# Side-chain changes in a minibinder against a Streptomyces DUF296 domain-containing protein

Target, a DUF296 domain-containing protein (possibly a single domain of it): MLTIEIPQDVEMMGRLTEELERRGVRDGAIASVIGAVDECTVSTMPRGDASSDVLRTYTDPLEMFGSGEVRDGVPHVHAVFGTADGSAVAGHVHAATARTWFVRVYVIPSA

Starting design, a 71-residue minibinder: SRKMSPEQLEAFKRAAVDHARRALGREYRLAKKTGDLDAFLEVAPIQLEILRAVLESEGDLPDVARRMARH

Co-folded model of the target and the binder:
Amino acid sequence: MLTIEIPQDVEMMGRLTEELERRGVRDGAIASVIGAVDECTVSTMPRGDASSDVLRTYTDPLEMFGSGEVRDGVPHVHAVFGTADGSAVAGHVHAATARTWFVRVYVIPSA
Amino acid sequence: SRKMSPEQLEAFKRAAVDHARRALGREYRLAKKTGDLDAFLEVAPIQLEILRAVLESEGDLPDVARRMARH
């Protein structure tokens, strides 16, 4: 199992892609994504319209819990985000950046 | 970094459980399709351990991550 820590002021999905390539991981499970971010961009399908994704960008501090997979060197992450001001938000993670805290990613490479 | 209210924390934990359930189900279906149950048995205990830590927390997920990394 690999542990990848995403530090402050670094966009998580880009850094995760770079670290996976550096470690030679092309396929595997992202067992967990856990931490806190200050900005994220998340996509969901609109209710009643499965043909398009809705992108939302949040610029508030968010607690983050997610998982996913690596396919052909590309990470795919789905996460739940919690805020003090609202309900939990869930979706596919396009980008996330920690400014105050960090994110830790646990990866199990495939054979 | 503001603390979630008790109500918001409960909603977050319910969403975390639902997420983890779906993630485990996906891993199981993949293992069954490929005939590689060992892959599921490697991932599932880790996902459950981390979920348990999240559910036992007060919603400070960086703190949960630090506790999980002490090994």

The site consists mostly of β-strands, with adjoining loops. Binder helix 1 lies over target F65, H78 and V80, helix 2 over target A31, F65 and I108, and helix 3 over target I34, G35 and F102. All structures and outcomes here are predictions, and none has been tested experimentally.

Each round alters binder residues in the parent, the best design so far. Changes are carried forward only when the variant outranks it.

## 1. R2Y and E27V

In the parent, R2, in the N-terminal loop, has no stable target contact, and E27 in helix 1 only grazes target A29 and G68. The variant is far inferior by the score. It cannot be placed reliably on the target, which the sparse contacts of these positions do not explain.

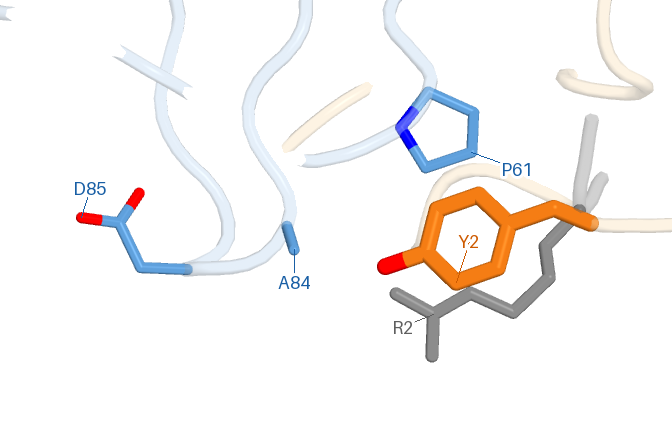
R2Y near target P61, A84 and D85, with the old side chain gray, the new one orange and target residues blue. Dashes in these pictures mark polar contacts in a single prediction; the text counts only contacts that most of the models share.

## 2. Q8M, L61Y and A69E

Q8 in helix 1 hydrogen-bonds to the backbone of target A84. L61 in helix 3 rests against target I34, G35 and E63 to F65, with a backbone hydrogen bond to E63. A69, in the C-terminal tail, skims target R104 and Y106.

The calculation strongly disfavors this combination. M8 contacts target T83, A84 and G86, and E69 forms a salt bridge with target R104. However, both hydrogen bonds disappear and Y61 misses target M64 and F65, losses that may outweigh the gains.

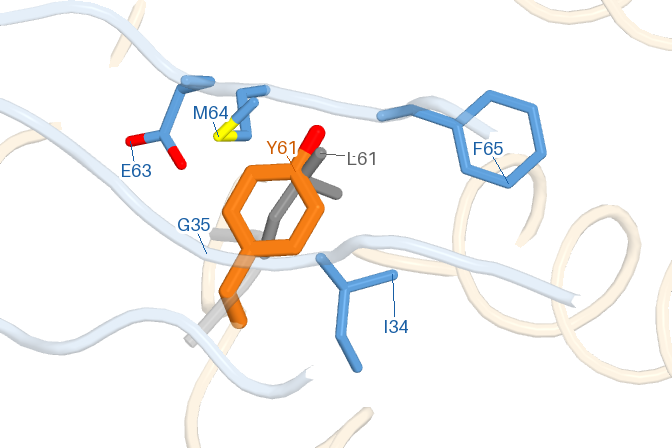
L61Y with target I34, G35, E63, M64 and F65.

## 3. A16V and L61N

A16 in helix 1 sits against target F65, which L61 also reaches. By the score, the pair is much inferior to the parent. No dependable binding pose emerges. Valine may crowd the aromatic ring, or asparagine may be too polar for leucine's place.

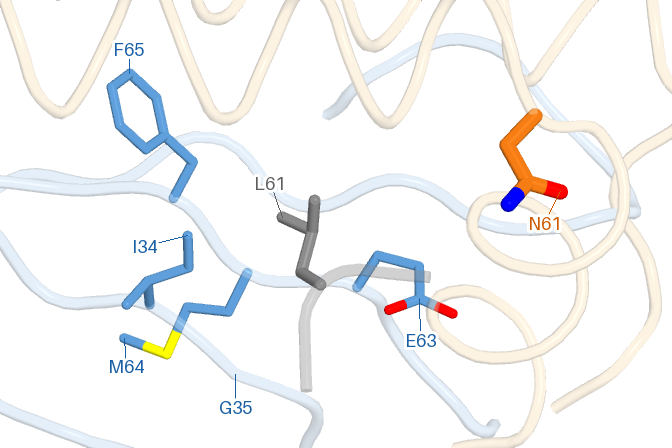
L61N overlaid on the parent's pose, with target I34, G35 and E63 to F65.

## 4. M4I and Q8E

M4, in the N-terminal loop, contacts target E63 and G82, while Q8 bonds to the target A84 backbone. This variant is heavily disfavored by the calculation, and its position on the target is uncertain. Glutamate lacks glutamine's hydrogen-bond donor, and branched isoleucine may fit less well than flexible methionine.

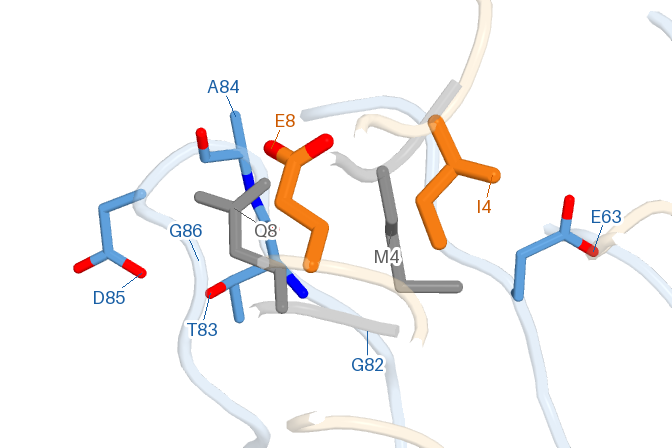
Q8E and M4I with target E63 and G82 to G86.

## 5. A11D and L61F

A11 in helix 1 only brushes target A88, whereas L61 touches five target residues. The result is inferior by the score. D11 gains contact with target S87 and a hydrogen bond to the A88 backbone. F61 retains only its contact with target E63 and loses the backbone bond, suggesting that a rigid ring fits poorly here.

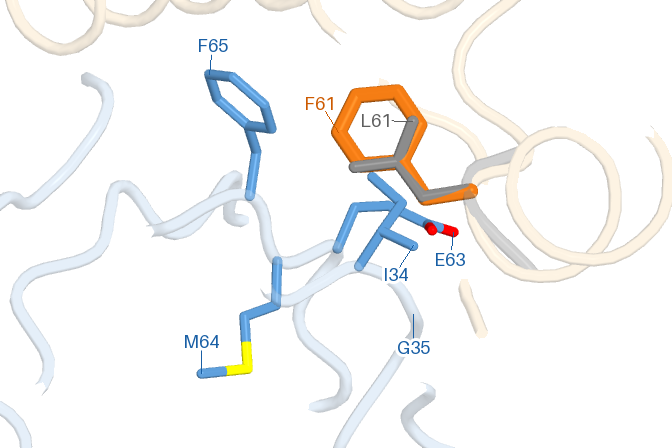
L61F with target I34, G35 and E63 to F65.

## 6. V43A, I50V and L61M

In helix 2, V43 contacts target A29 and I108, and I50 contacts target S32, F65 and Y106. L61 bridges target I34 and E63. The score is essentially unchanged, so the parent stays.

A43 shifts to target A31, and V50 loses target Y106. M61 keeps target I34, G35 and the backbone bond to E63, so a flexible aliphatic chain appears tolerable, though offsetting effects are possible.

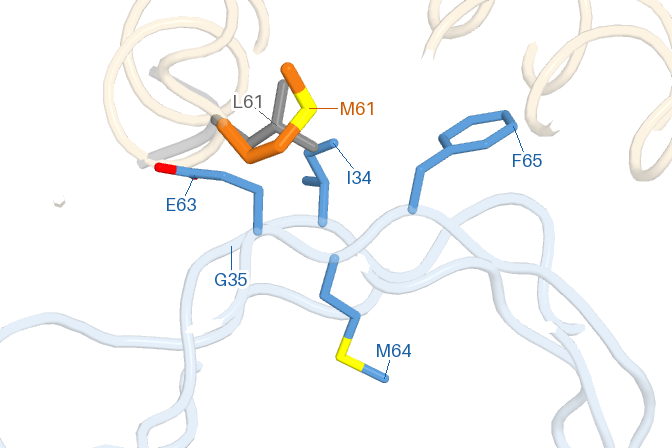
L61M with target I34, G35 and E63 to F65.

## 7. A20F and L61E

A20 in helix 1 is barely within reach of target F65, and L61 lies between target I34 and E63. The calculation disfavors the variant by a wide margin and yields no trustworthy pose. E61 would put a negative charge beside target E63, and F20 may be too bulky.

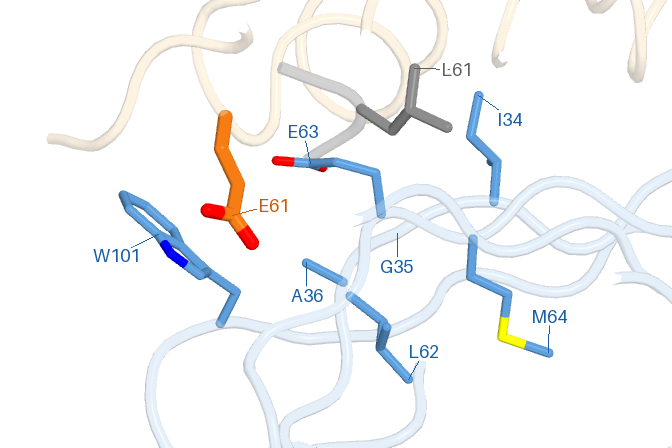
L61E overlaid on the parent's pose, with target I34 to A36, L62 to M64 and W101.

## 8. R2W, L51Y and D60N

R2 has no lasting contact, L51 in helix 2 leans on target F65, and D60, in the loop before helix 3, lies near the like charge of target E63. The outcome is far inferior by the score, with no well-defined complex. Any relief of repulsion is evidently insufficient, perhaps because tyrosine overfills the space beside target F65.

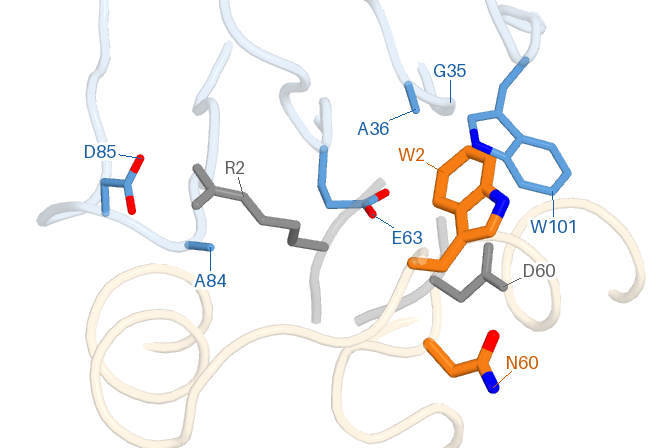
R2W and D60N overlaid on the parent's pose, with target G35, A36, E63, A84, D85 and W101.

## 9. E42Q, D60N and P62K

E42 in helix 2 contacts target I108, and D60 neighbors target E63. P62 in helix 3 nestles against target G35, A36, W101 and F102. Together the changes are strongly disfavored by the calculation.

K62 forms a salt bridge and a backbone bond with target E63 but gives up G35 and F102, while Q42 and N60 scarcely reach the target. Binder L51 and L61 also lose target F65 and I34, respectively. The added charge pair seems not to repay the lost nonpolar packing.

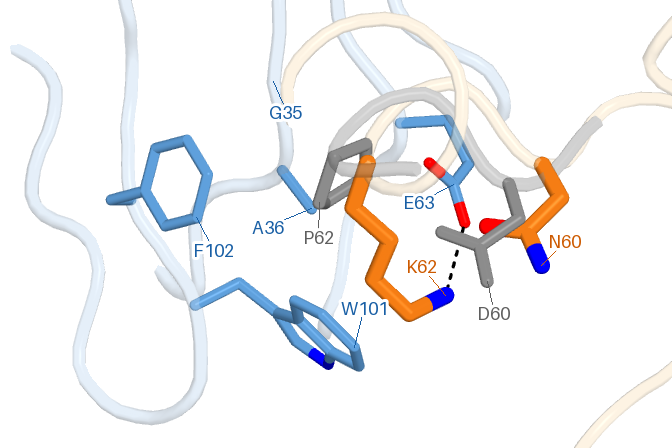
P62K and D60N with target G35, A36, E63, W101 and F102.

## 10. M4Q, A11G and E27R

M4 lies against target E63 and G82. A11 has marginal contact with target A88, as does E27 with target A29 and G68. By the score, this variant is inferior.

Q4 hydrogen-bonds to the target G82 backbone, and R27 contacts target A29 and bonds to the G68 backbone. The cost may come from losing methionine's packing or from glycine loosening helix 1.

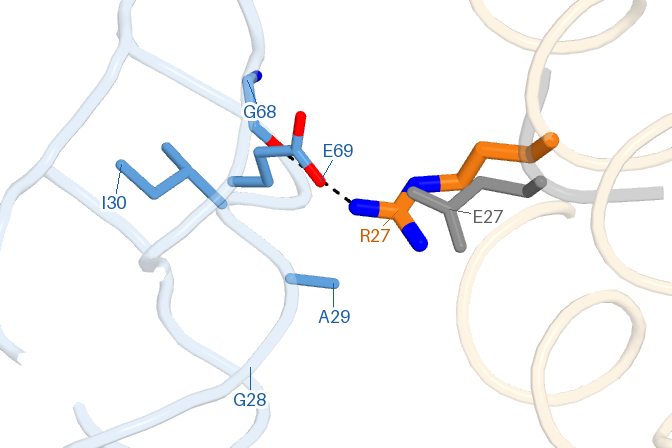
E27R with target G28, A29, I30, G68 and E69.

## 11. H19Q and G59R

H19 in helix 1 contacts target F65, G66, H78 and V80 and hydrogen-bonds to S67 and H78. Loop residue G59 just reaches target E63. The calculation weighs heavily against the pair, and no pose is assigned with confidence. Glutamine may fail to reproduce the ring's combined packing and bonding, or the loop may need glycine's flexibility.

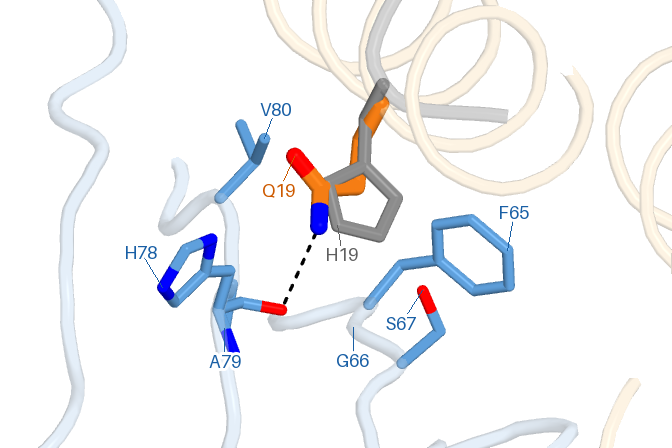
H19Q with target F65 to S67 and H78 to V80.

## 12. F12W, A16I and P62L

F12 in helix 1 covers target E63 and V80 to G82. A16 meets target F65, and P62 meets target G35, A36, W101 and F102. The variant proves far inferior by the score and lacks a reliable pose. All three side chains grow at sites already in contact, so crowding is a plausible cause.

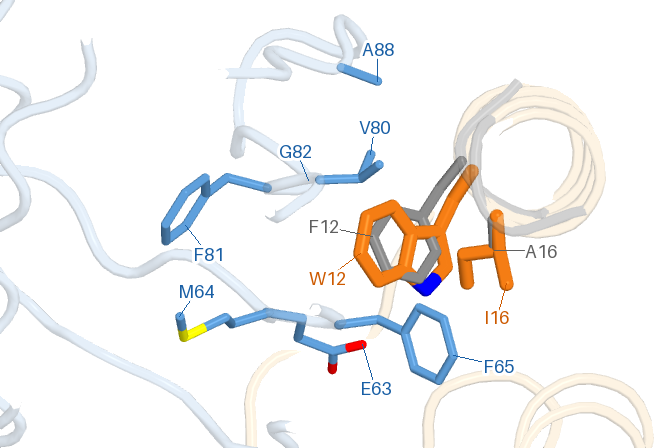
F12W and A16I with target E63 to F65, V80 to G82 and A88.

## 13. F12Y, E27I and L61H

F12 and L61 both contact target E63 within broader patches, while E27 is peripheral. This set is sharply disfavored by the calculation, which leaves its placement unresolved. Tyrosine and histidine each bring polar atoms into a spot held by a hydrocarbon side chain, and either could be responsible.

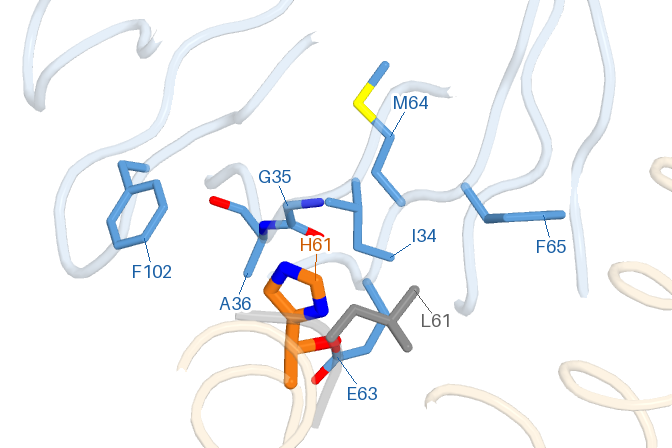
L61H with target I34 to A36, E63 to F65 and F102.

## 14. A15G and Q47E

A15 in helix 1 contacts target V80. Q47 in helix 2 touches target A31 and hydrogen-bonds to its backbone. The score places the variant far below the parent.

G15 nearly loses target V80, and E47 still touches target A31 but makes no hydrogen bond. Losing either a methyl group or a donor could account for the decline.

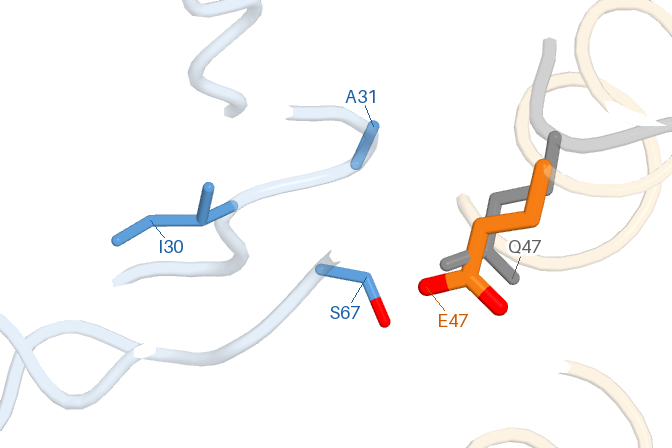
Q47E with target I30, A31 and S67.

## 15. Q47H and I50V

Q47 bonds to the target A31 backbone, and I50, one helical turn away, contacts target S32, F65 and Y106. The calculation favors this variant, which becomes the parent.

H47 keeps the hydrogen bond and adds contact with target F65. V50 retains isoleucine's partners and adds target I34. Binder V43 and I46 now reach target A31, although L61 loses target F65. Helix 2 seems to seat more closely, but neither change is tested alone.

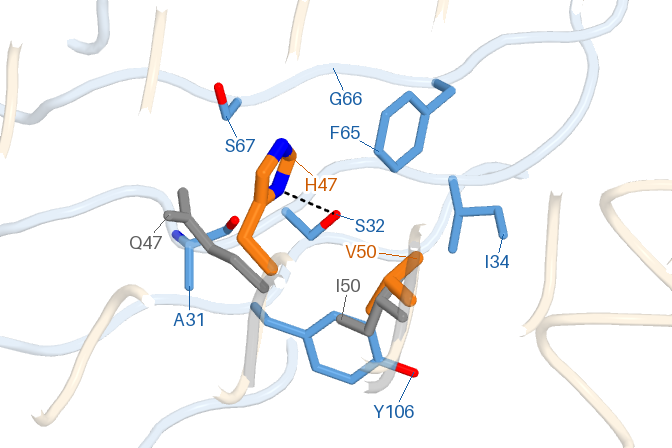
I50V and Q47H with target A31, S32, I34, F65 to S67 and Y106.

## 16. Q8L, L61F and M68F

Q8 bonds to the target A84 backbone, L61 contacts target I34, G35, E63 and M64, and tail residue M68 grazes target Y106. Against the new parent, the variant is much inferior by the score and has no credible pose. Leucine cannot make glutamine's side-chain hydrogen bond, and F61 may fit poorly, as in round 5.

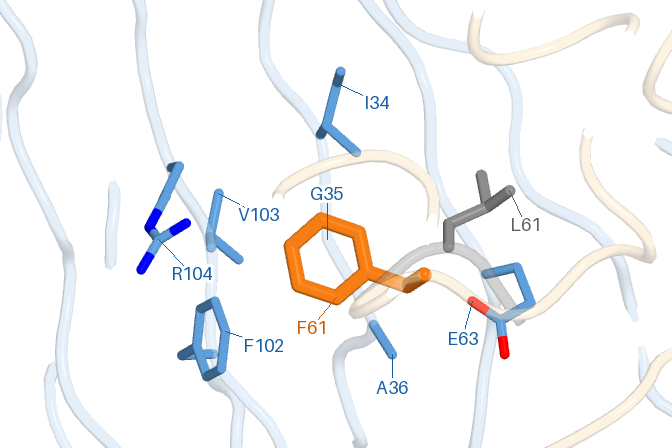
L61F with target I34 to A36, E63 and F102 to R104.

## 17. R2K, A16L and A65K

R2 brushes target W101, and A16 abuts target F65. A65 in helix 3 contacts target F102 and makes a backbone bond to target R104. These changes are strongly disfavored by the calculation, with no reliable pose. L16 may clash with target F65, and K65 would bring bulk and like charge toward target R104.

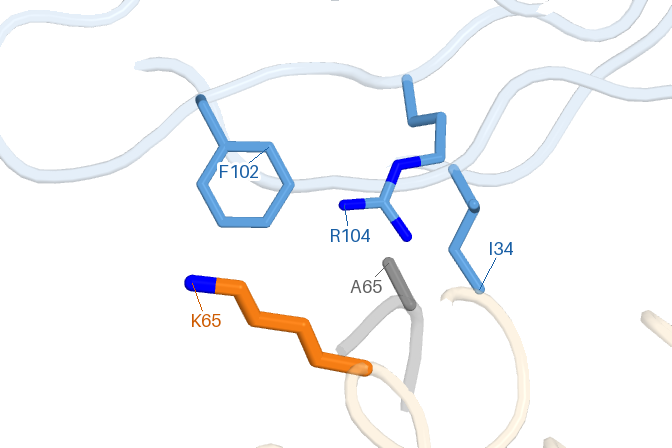
A65K overlaid on the parent's pose, with target I34, F102 and R104.

## 18. L30R, M68L and A69P

L30 in helix 1 has no steady partner. In the tail, M68 and A69 lightly touch target Y106 and R104, respectively. This variant is superior by the score, and all three changes are kept.

R30 forms a salt bridge with target E69, and L68 contacts target I34. Backbone hydrogen bonds now join L68 to target R104, P69 to target Y106 and binder R70 to target T3. Proline may help order the tail along the strands, but its share cannot be separated from the others.

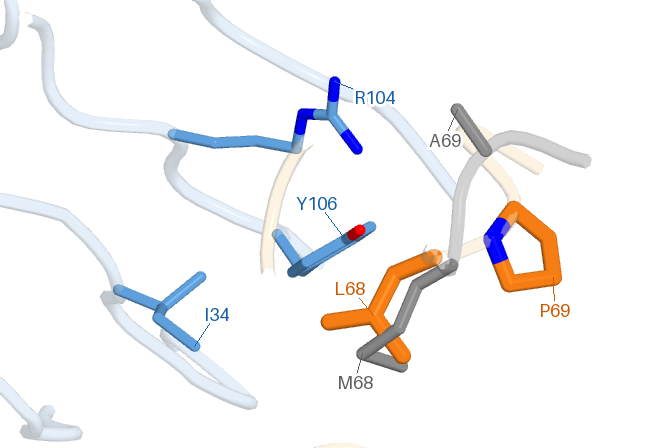
M68L and A69P with target I34, R104 and Y106.

## The resulting design and what the target favors

The best design carries L30R, Q47H, I50V, M68L and A69P. It is far superior to the start by the score, and its interface is predicted with confidence.

Its sequence is: SRKMSPEQLEAFKRAAVDHARRALGREYRRAKKTGDLDAFLEVAPIHLEVLRAVLESEGDLPDVARRLPRH

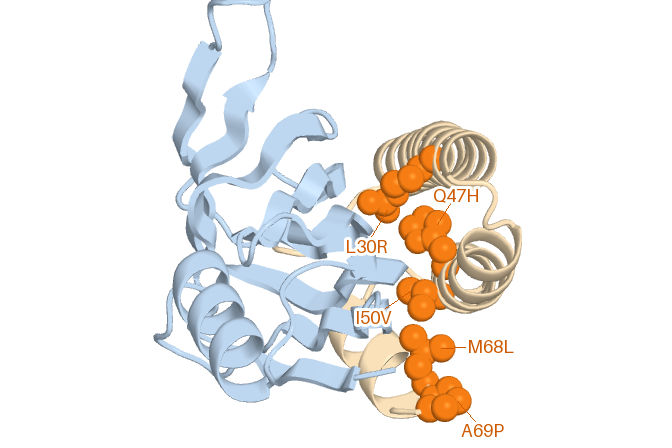
The final complex, with the target pale blue, the binder pale orange and side chains that differ from the start as orange spheres.

The predictions favor close nonpolar packing over the target's strands, although grouped changes make each positional preference an inference. Target F65 is central, contacted by binder A16, H19, H47, V50, L51 and V54. Position 16 appears to need a small side chain, since every variant enlarging it loses its pose. Binder F12 suits the patch around target V80, and P62 suits target G35 and W101. Position 61 favors leucine, with methionine apparently tolerated, whereas every variant with an aromatic or polar residue there ranks lower.

The favored polar contacts are Q8 to the target A84 backbone, H19 to target S67 and H78, and a donor at 47 to the target A31 backbone. At the margins, the calculation favors a design with R30 facing target E69 and a tail hydrogen-bonded along target R104 and Y106. It argues against enlarging tightly packed side chains, putting glycine in helix 1, removing the donors at 8 and 47, and trading nonpolar packing for a salt bridge.